# Editing a nanobody against bacterial valyl-tRNA synthetase

The target was a bacterial sequence annotated as valyl-tRNA synthetase, the enzyme that attaches valine to its tRNA, though it may represent just one domain. The site combined a helical face, neighboring strands and nearby loops.

Target sequence: MDVTPLVPSGAQIIQAYADGTFRISGTVHDGAVIVFPDQTVNWTVSTDMGVDDFAPLLARASELDVVLLGLGAGVANPPFELRRALKDRGLAVDFMDTGAACRTYNVLMAEGRRVAAALLPV

Starting nanobody: EVQLVESGGGLVQAGGSLRLSCAASGRTSSIDVMGWFRQAPGKERTFVARIYWSGGSTYYADSVKGRFTISRDNAKNTVYLQMNSLKPEDTAIYYCAALALISSSEQNFYWGQGTQVTVSS

The two are predicted to dock like this:
């Protein structure tokens, strides 16, 4: 890229999200992921999503201002009780479809905000 | 592709005003949000302001709230940054940026080349 984006070195930027995969800073990841500002990890998430599925984010909660939860192609039934439980443990979570989460993550990351994204694939 | 061209930078006395413009061309219908960032000498780039193309919602860094105003002219595909009550600390290269939705599943950032703003004491 001959016009270098003015972001921190090593920053994770979400480029594509289709066919069950994500392309993040040039690396393709299969399935669900958690995207931190400095790394992307695979996300082992249960069908009945609960607090325990957020353990990697909870371990870093003091480093984060907000977590974007991408719930796939759409948000039919927002898990409001899960959001309350995570907030009680110090994790502020916003729900949206995965595409919206990817776009919002990139905006906030470019601003230097302390953001992570937990993403179900589409 | 989206191309961004900044203009309106220059030298101004503290307390003065400048208006920056960023004209977008190319696939401008793909733009979701545009904004301004700045990079002071020897420092990392920092966020200044953004505006969402749909709905016109605006957001500002704390250091510029009340002094700077971002706005847009949809007919000209242009965003503006009105900078009032300028301080020497506002001295920086100001970059226009856009997040564009390339497709339903792909997105990209586009950046201008920057315009210098120098605020003298």

Numbering runs sequentially along each chain, without an antibody scheme. On the target, the helical face spanned Cys102 to Glu111, and the strands contributed Gln15 to Ala18 plus Arg23. All structures and binding effects here came from computation, and none was measured. Each round edited the working design, meaning the best one so far.

## Round 1: alanine in place of Tyr52, valine in place of Ser104

In the nanobody, CDR2's Tyr52 grazed target Val107, and CDR3's Ser104 hydrogen-bonded through its backbone to target Tyr17. The variant's predicted engagement faded sharply. No reliable pose emerged, so contacts could not explain the loss, and neither edit could be singled out.

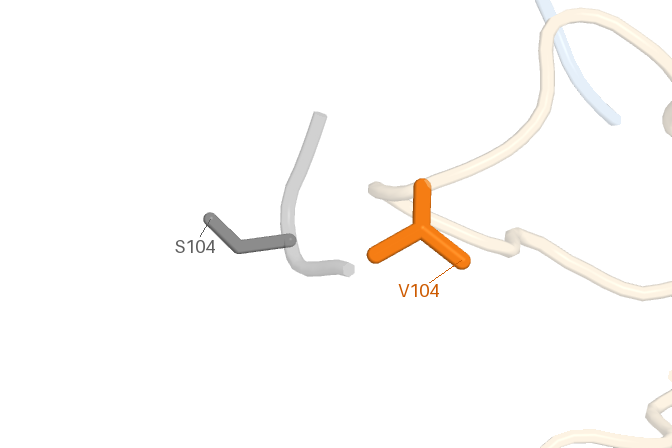
Valine in place of Ser104, overlaid on the earlier pose, with the old side chain gray, the new one orange and no target residue (blue in close-ups) near enough to draw. These views use one predicted model apiece and draw its polar contacts as dashes; a bond that most other predictions lack is treated as absent in the text.

## Round 2: aspartate in place of Phe109

CDR3's Phe109 rested against target Asn106 and Ala110. In the models, the variant behaved as a badly compromised binder. It had no dependable placement, perhaps because a carboxylate is costly to strip of water beside a largely nonpolar patch.

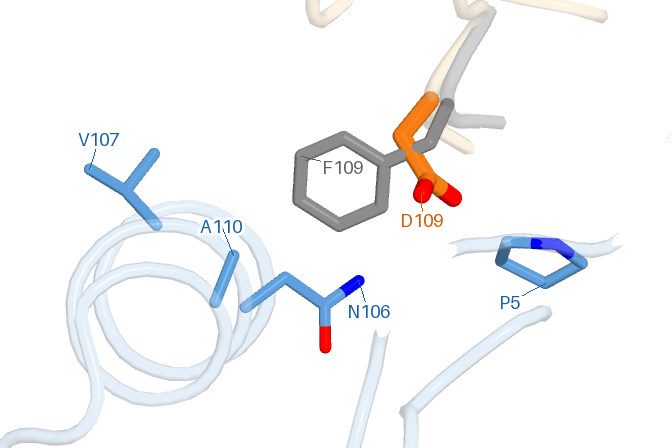
Aspartate in place of Phe109, overlaid on the earlier pose near target Pro5, Asn106, Val107 and Ala110.

## Round 3: threonine in place of Leu99

CDR3's Leu99 only brushed target Arg103 and Val107. The prediction was a large loss in affinity. No clear binding mode remained, suggesting that leucine's hydrophobic bulk mattered despite its light contact, possibly by supporting the loop.

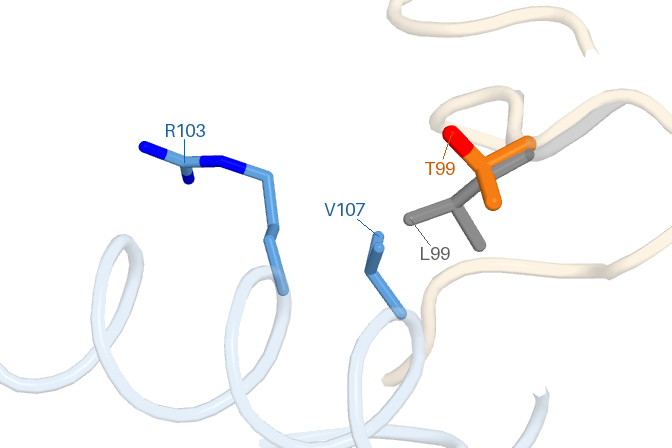
Threonine in place of Leu99, overlaid on the earlier pose near target Arg103 and Val107.

## Round 4: methionine in place of Gln107

CDR3's Gln107 hydrogen-bonded to the backbones of target Ile14 and Cys102, paired backbones with Gln15 and leaned on Arg103. The models suggested that the variant may well bind more tightly, and it became the working design.

Methionine gave up the side-chain hydrogen bonds, kept the backbone pairing and nestled against target Tyr17, Cys102 and Arg103. A flexible, nonpolar chain probably suited this space between strand and helix better than an amide.

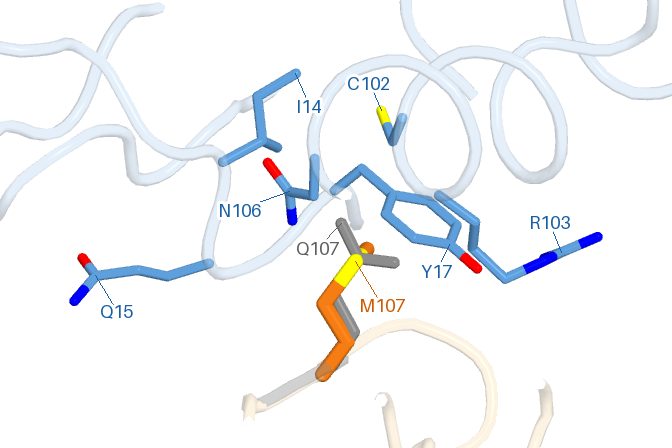
Methionine in place of Gln107, among target Ile14, Gln15, Tyr17, Cys102, Arg103 and Asn106.

## Round 5: histidine in place of Arg50, isoleucine in place of Ser105

CDR2's Arg50 touched target Val107 and formed a salt bridge with Glu111. CDR3's Ser105 lay against target Tyr17, backbone bonded to backbone. Judged against the working design, the pair conferred diminished predicted binding.

Histidine touched and hydrogen-bonded to target Glu111, while isoleucine kept serine's contacts and reached target Ala18. Framework Trp111 also gained a hydrogen bond to the backbone of target Thr4. Losing the salt bridge plausibly outweighed these additions, though the edits were not separated.

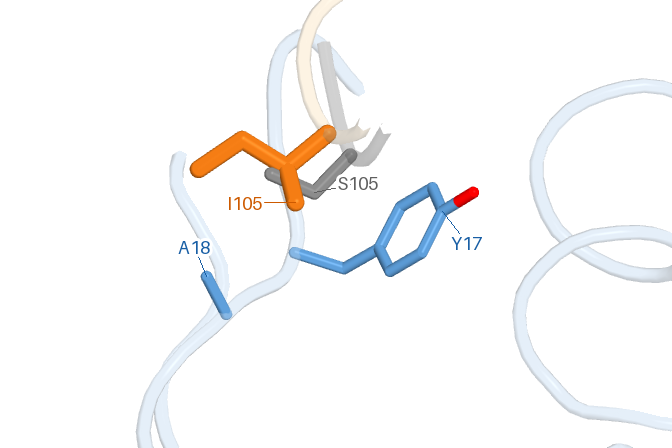
Isoleucine in place of Ser105, beside target Tyr17 and Ala18.

## Round 6: valine in place of Arg50, phenylalanine in place of Leu99

The nanobody's Arg50 met target Val107 and Glu111, and its Leu99 now rested on target Arg103. Placed in the working design, these edits shifted predicted binding very unfavorably. The complex had no trustworthy pose. Valine could not supply a salt bridge and phenylalanine may have crowded the loop, so either could have been responsible.

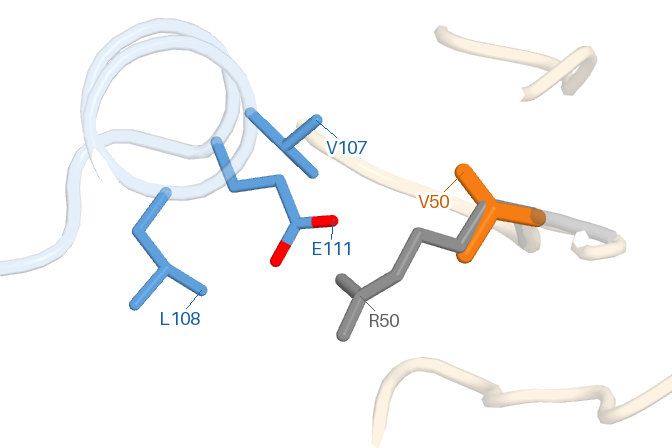
Valine in place of Arg50, overlaid on the earlier pose near target Val107, Leu108 and Glu111.

## Round 7: methionine in place of Arg50

This edit changed only the nanobody arginine that touched target Val107 and paired with Glu111. Modelled engagement fell steeply, leaving no convincing pose. Methionine offers much of arginine's nonpolar length, so the charged tip was probably what mattered.

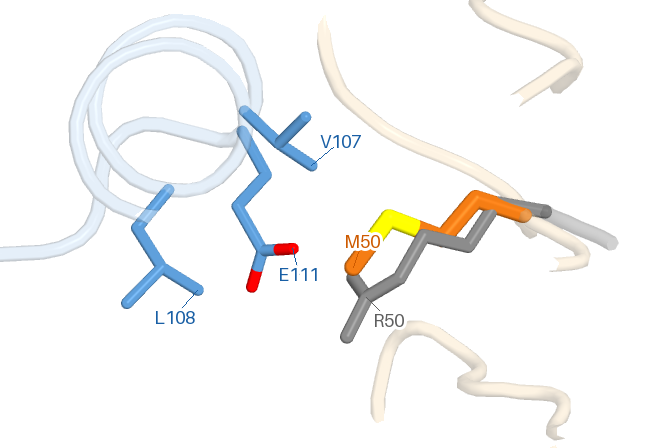
Methionine in place of Arg50, near target Val107, Leu108 and Glu111.

## Round 8: alanine in place of Ser104

The nanobody's Ser104 bonded to target Tyr17 through its backbone. The variant behaved as a roughly equivalent binder in the predictions and was not carried forward. Alanine made the same bond, suggesting that the hydroxyl was dispensable.

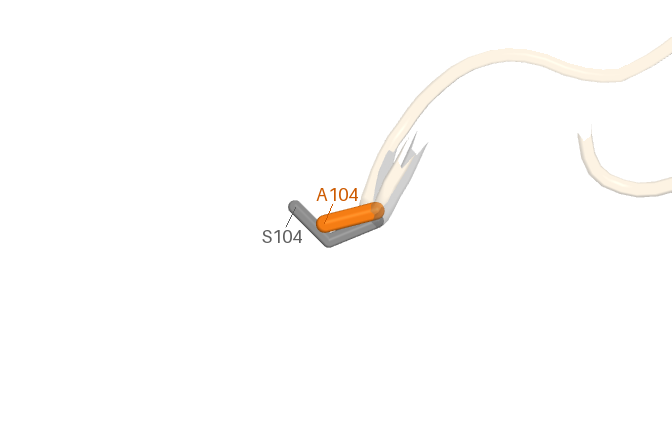
Alanine in place of Ser104, with no target residue near enough to draw.

## Round 9: proline in place of Ser104, threonine in place of Ser105

Both nanobody serines made backbone hydrogen bonds to target Tyr17, and Ser105 also lay against it. The computed result was a gain in affinity, and both edits were kept.

The bonds survived, and threonine added contact with target Ala18. Its extra methyl may have improved the fit, while proline may have stiffened the loop, but their shares were unresolved.

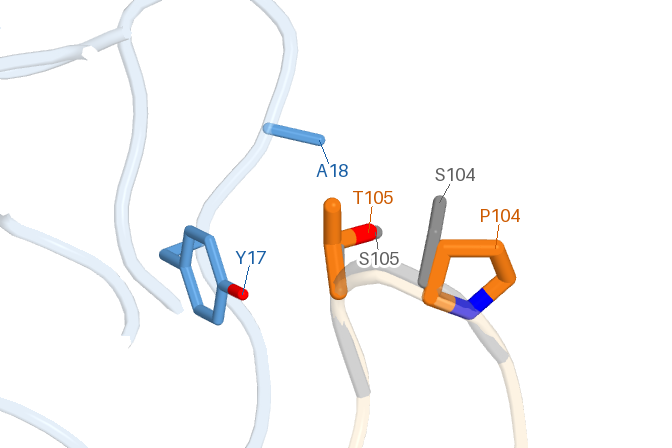
Proline in place of Ser104 and threonine in place of Ser105, beside target Tyr17 and Ala18.

## Round 10: valine in place of Ala100, leucine in place of Phe109

In CDR3, Ala100 had no consistent target contact, while Phe109 touched target Ile13, Asn106 and Ala110. By prediction, this variant may well bind more tightly, and both edits joined the working design.

Valine likewise made no lasting contact, and leucine merely skimmed target Ala110. The contacts did not explain the gain.

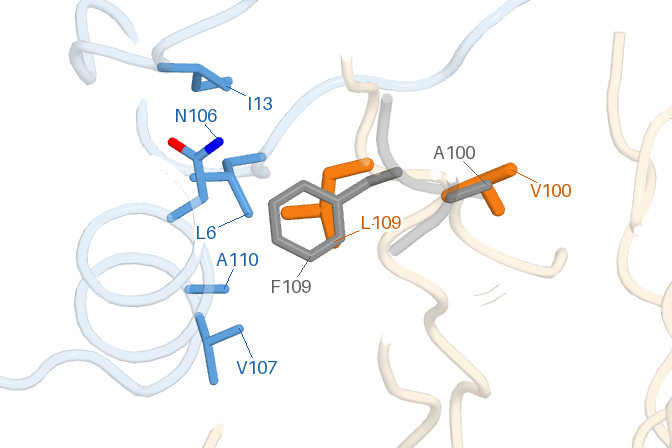
Valine in place of Ala100 and leucine in place of Phe109, with target Leu6, Ile13, Asn106, Val107 and Ala110.

## Round 11: tyrosine in place of Arg50, isoleucine in place of Met107

The nanobody's Arg50 still met target Val107 and Glu111, and its Met107 sat among target Gln15, Tyr17, Cys102 and Arg103. Against the working design, the pair conferred greatly diminished predicted binding. No pose was credible. The missing charge was a likely cause, though branched isoleucine may also have fitted poorly.

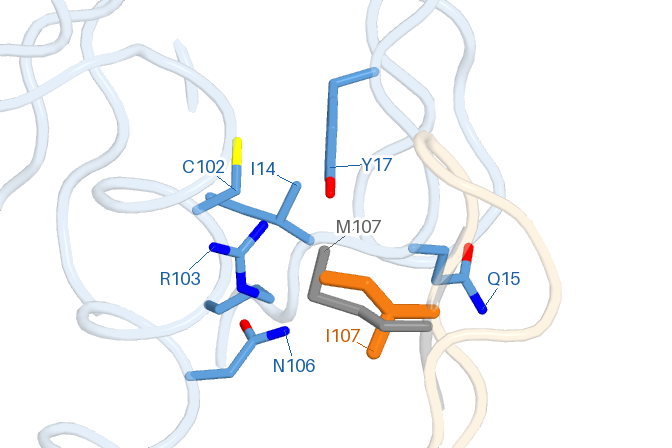
Isoleucine in place of Met107, among target Ile14, Gln15, Tyr17, Cys102, Arg103 and Asn106.

## Round 12: serine in place of Thr105, phenylalanine in place of Leu109

The nanobody's Thr105 touched target Tyr17 and Ala18, and its Leu109 grazed target Ala110. Restoring the original residues shifted modelled binding unfavorably.

Serine held target Tyr17 but lost Ala18, phenylalanine pressed against target Asn106 and Ala110, and nanobody Met107 stopped packing against target Gln15. At least one of Thr105 and Leu109 therefore seemed useful in its own right.

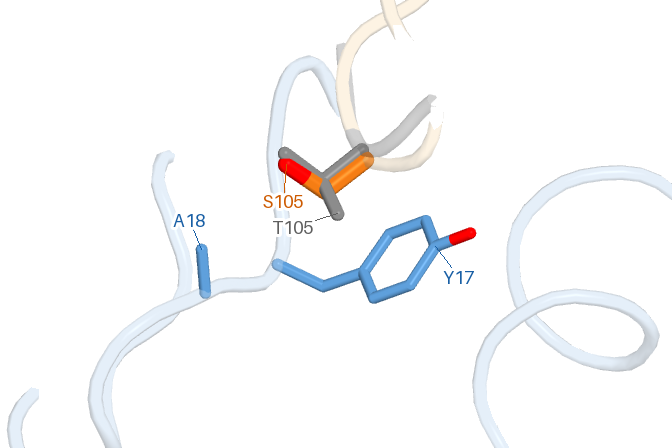
Serine in place of Thr105, beside target Tyr17 and Ala18.

## Round 13: tryptophan in place of Glu106

CDR3's Glu106 touched target Ala16 and formed a salt bridge with Arg23. The variant's predicted engagement weakened. Tryptophan lay against both residues, but aromatic packing apparently could not replace the charge pair.

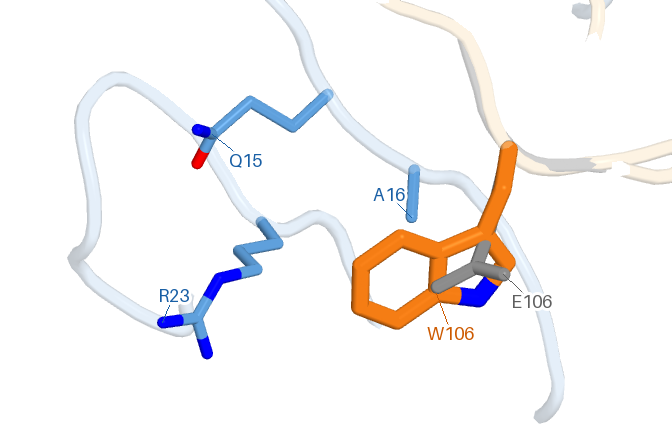
Tryptophan in place of Glu106, near target Gln15, Ala16 and Arg23.

## Round 14: asparagine in place of Leu99, phenylalanine in place of Leu109

The nanobody's Leu99 leaned on target Arg103, and its Leu109 brushed target Ala110. As modelled, the variant behaved as a much poorer binder.

Asparagine scarcely reached target Arg103, which gained a salt bridge with nanobody Asp32, and phenylalanine met target Val107 and Ala110. Nanobody Met107 lost its packing against target Gln15, and framework Trp111 traded target Thr4 for Val3. A polar residue at 99 was a plausible culprit, as in round 3, although phenylalanine may have contributed.

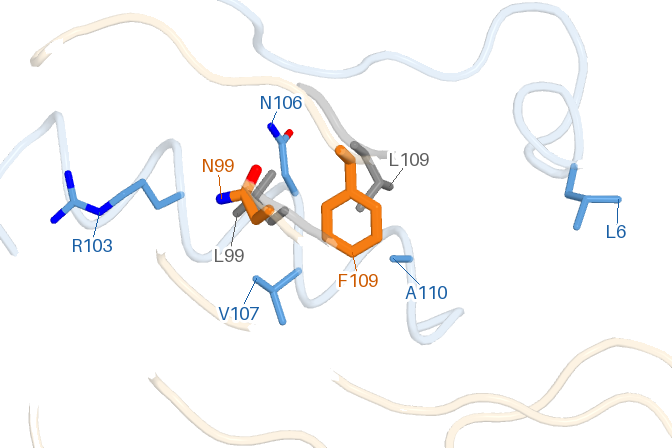
Asparagine in place of Leu99 and phenylalanine in place of Leu109, with target Leu6, Arg103, Asn106, Val107 and Ala110.

## Round 15: proline in place of Leu99, tryptophan in place of Leu101

Both CDR3 leucines rested against target Arg103. The computed result was a large loss in affinity, with no settled pose. Proline may have distorted the backbone, or tryptophan may have been too bulky.

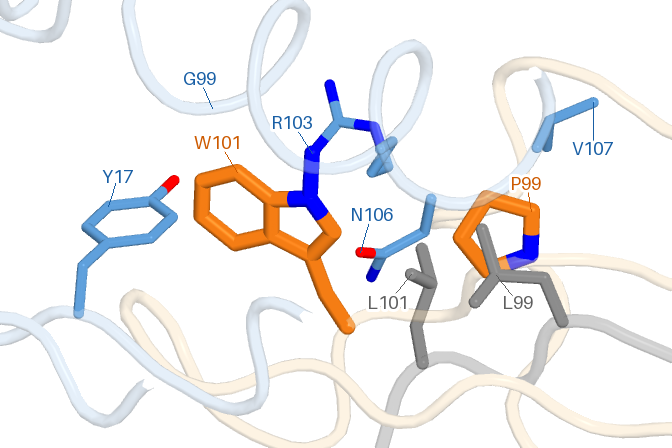
Proline in place of Leu99 and tryptophan in place of Leu101, with target Tyr17, Gly99, Arg103, Asn106 and Val107.

## The final design and what this target wants

The best design came from round 10 and carried Val100, Pro104, Thr105, Met107 and Leu109. It was predicted to bind far better than the starting nanobody, with a confidently modelled interface.

Final nanobody: EVQLVESGGGLVQAGGSLRLSCAASGRTSSIDVMGWFRQAPGKERTFVARIYWSGGSTYYADSVKGRFTISRDNAKNTVYLQMNSLKPEDTAIYYCAALVLISPTEMNLYWGQGTQVTVSS

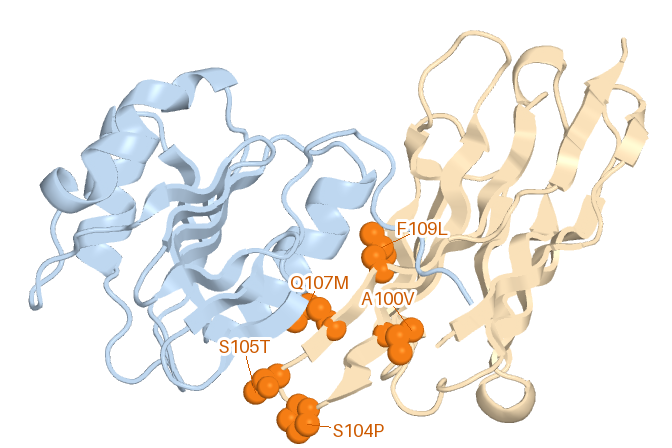
The final complex, with the target pale blue, the nanobody pale orange and side chains that differ from the start as orange spheres.

The predictions favored two charge pairs: nanobody Arg50 with target Glu111, and nanobody Glu106 with target Arg23. They also favored a CDR3 whose backbone bonded to the target strand at Gln15 and Tyr17, with flexible, nonpolar methionine at 107 and the proline-threonine pair at 104 and 105.

Nanobody leucines at 99 and 101 covered target Arg103, and valine at 100 with leucine at 109 was favored despite little contact. In the unedited framework, Phe37 met target Ala110 and Glu111, Phe47 met target Glu111, and Trp111 met target Thr4 and Leu6.

The predictions argued against removing the nanobody's charge at 50 or 106, putting aspartate at 109, or replacing Leu99, even though that leucine initially made so little contact.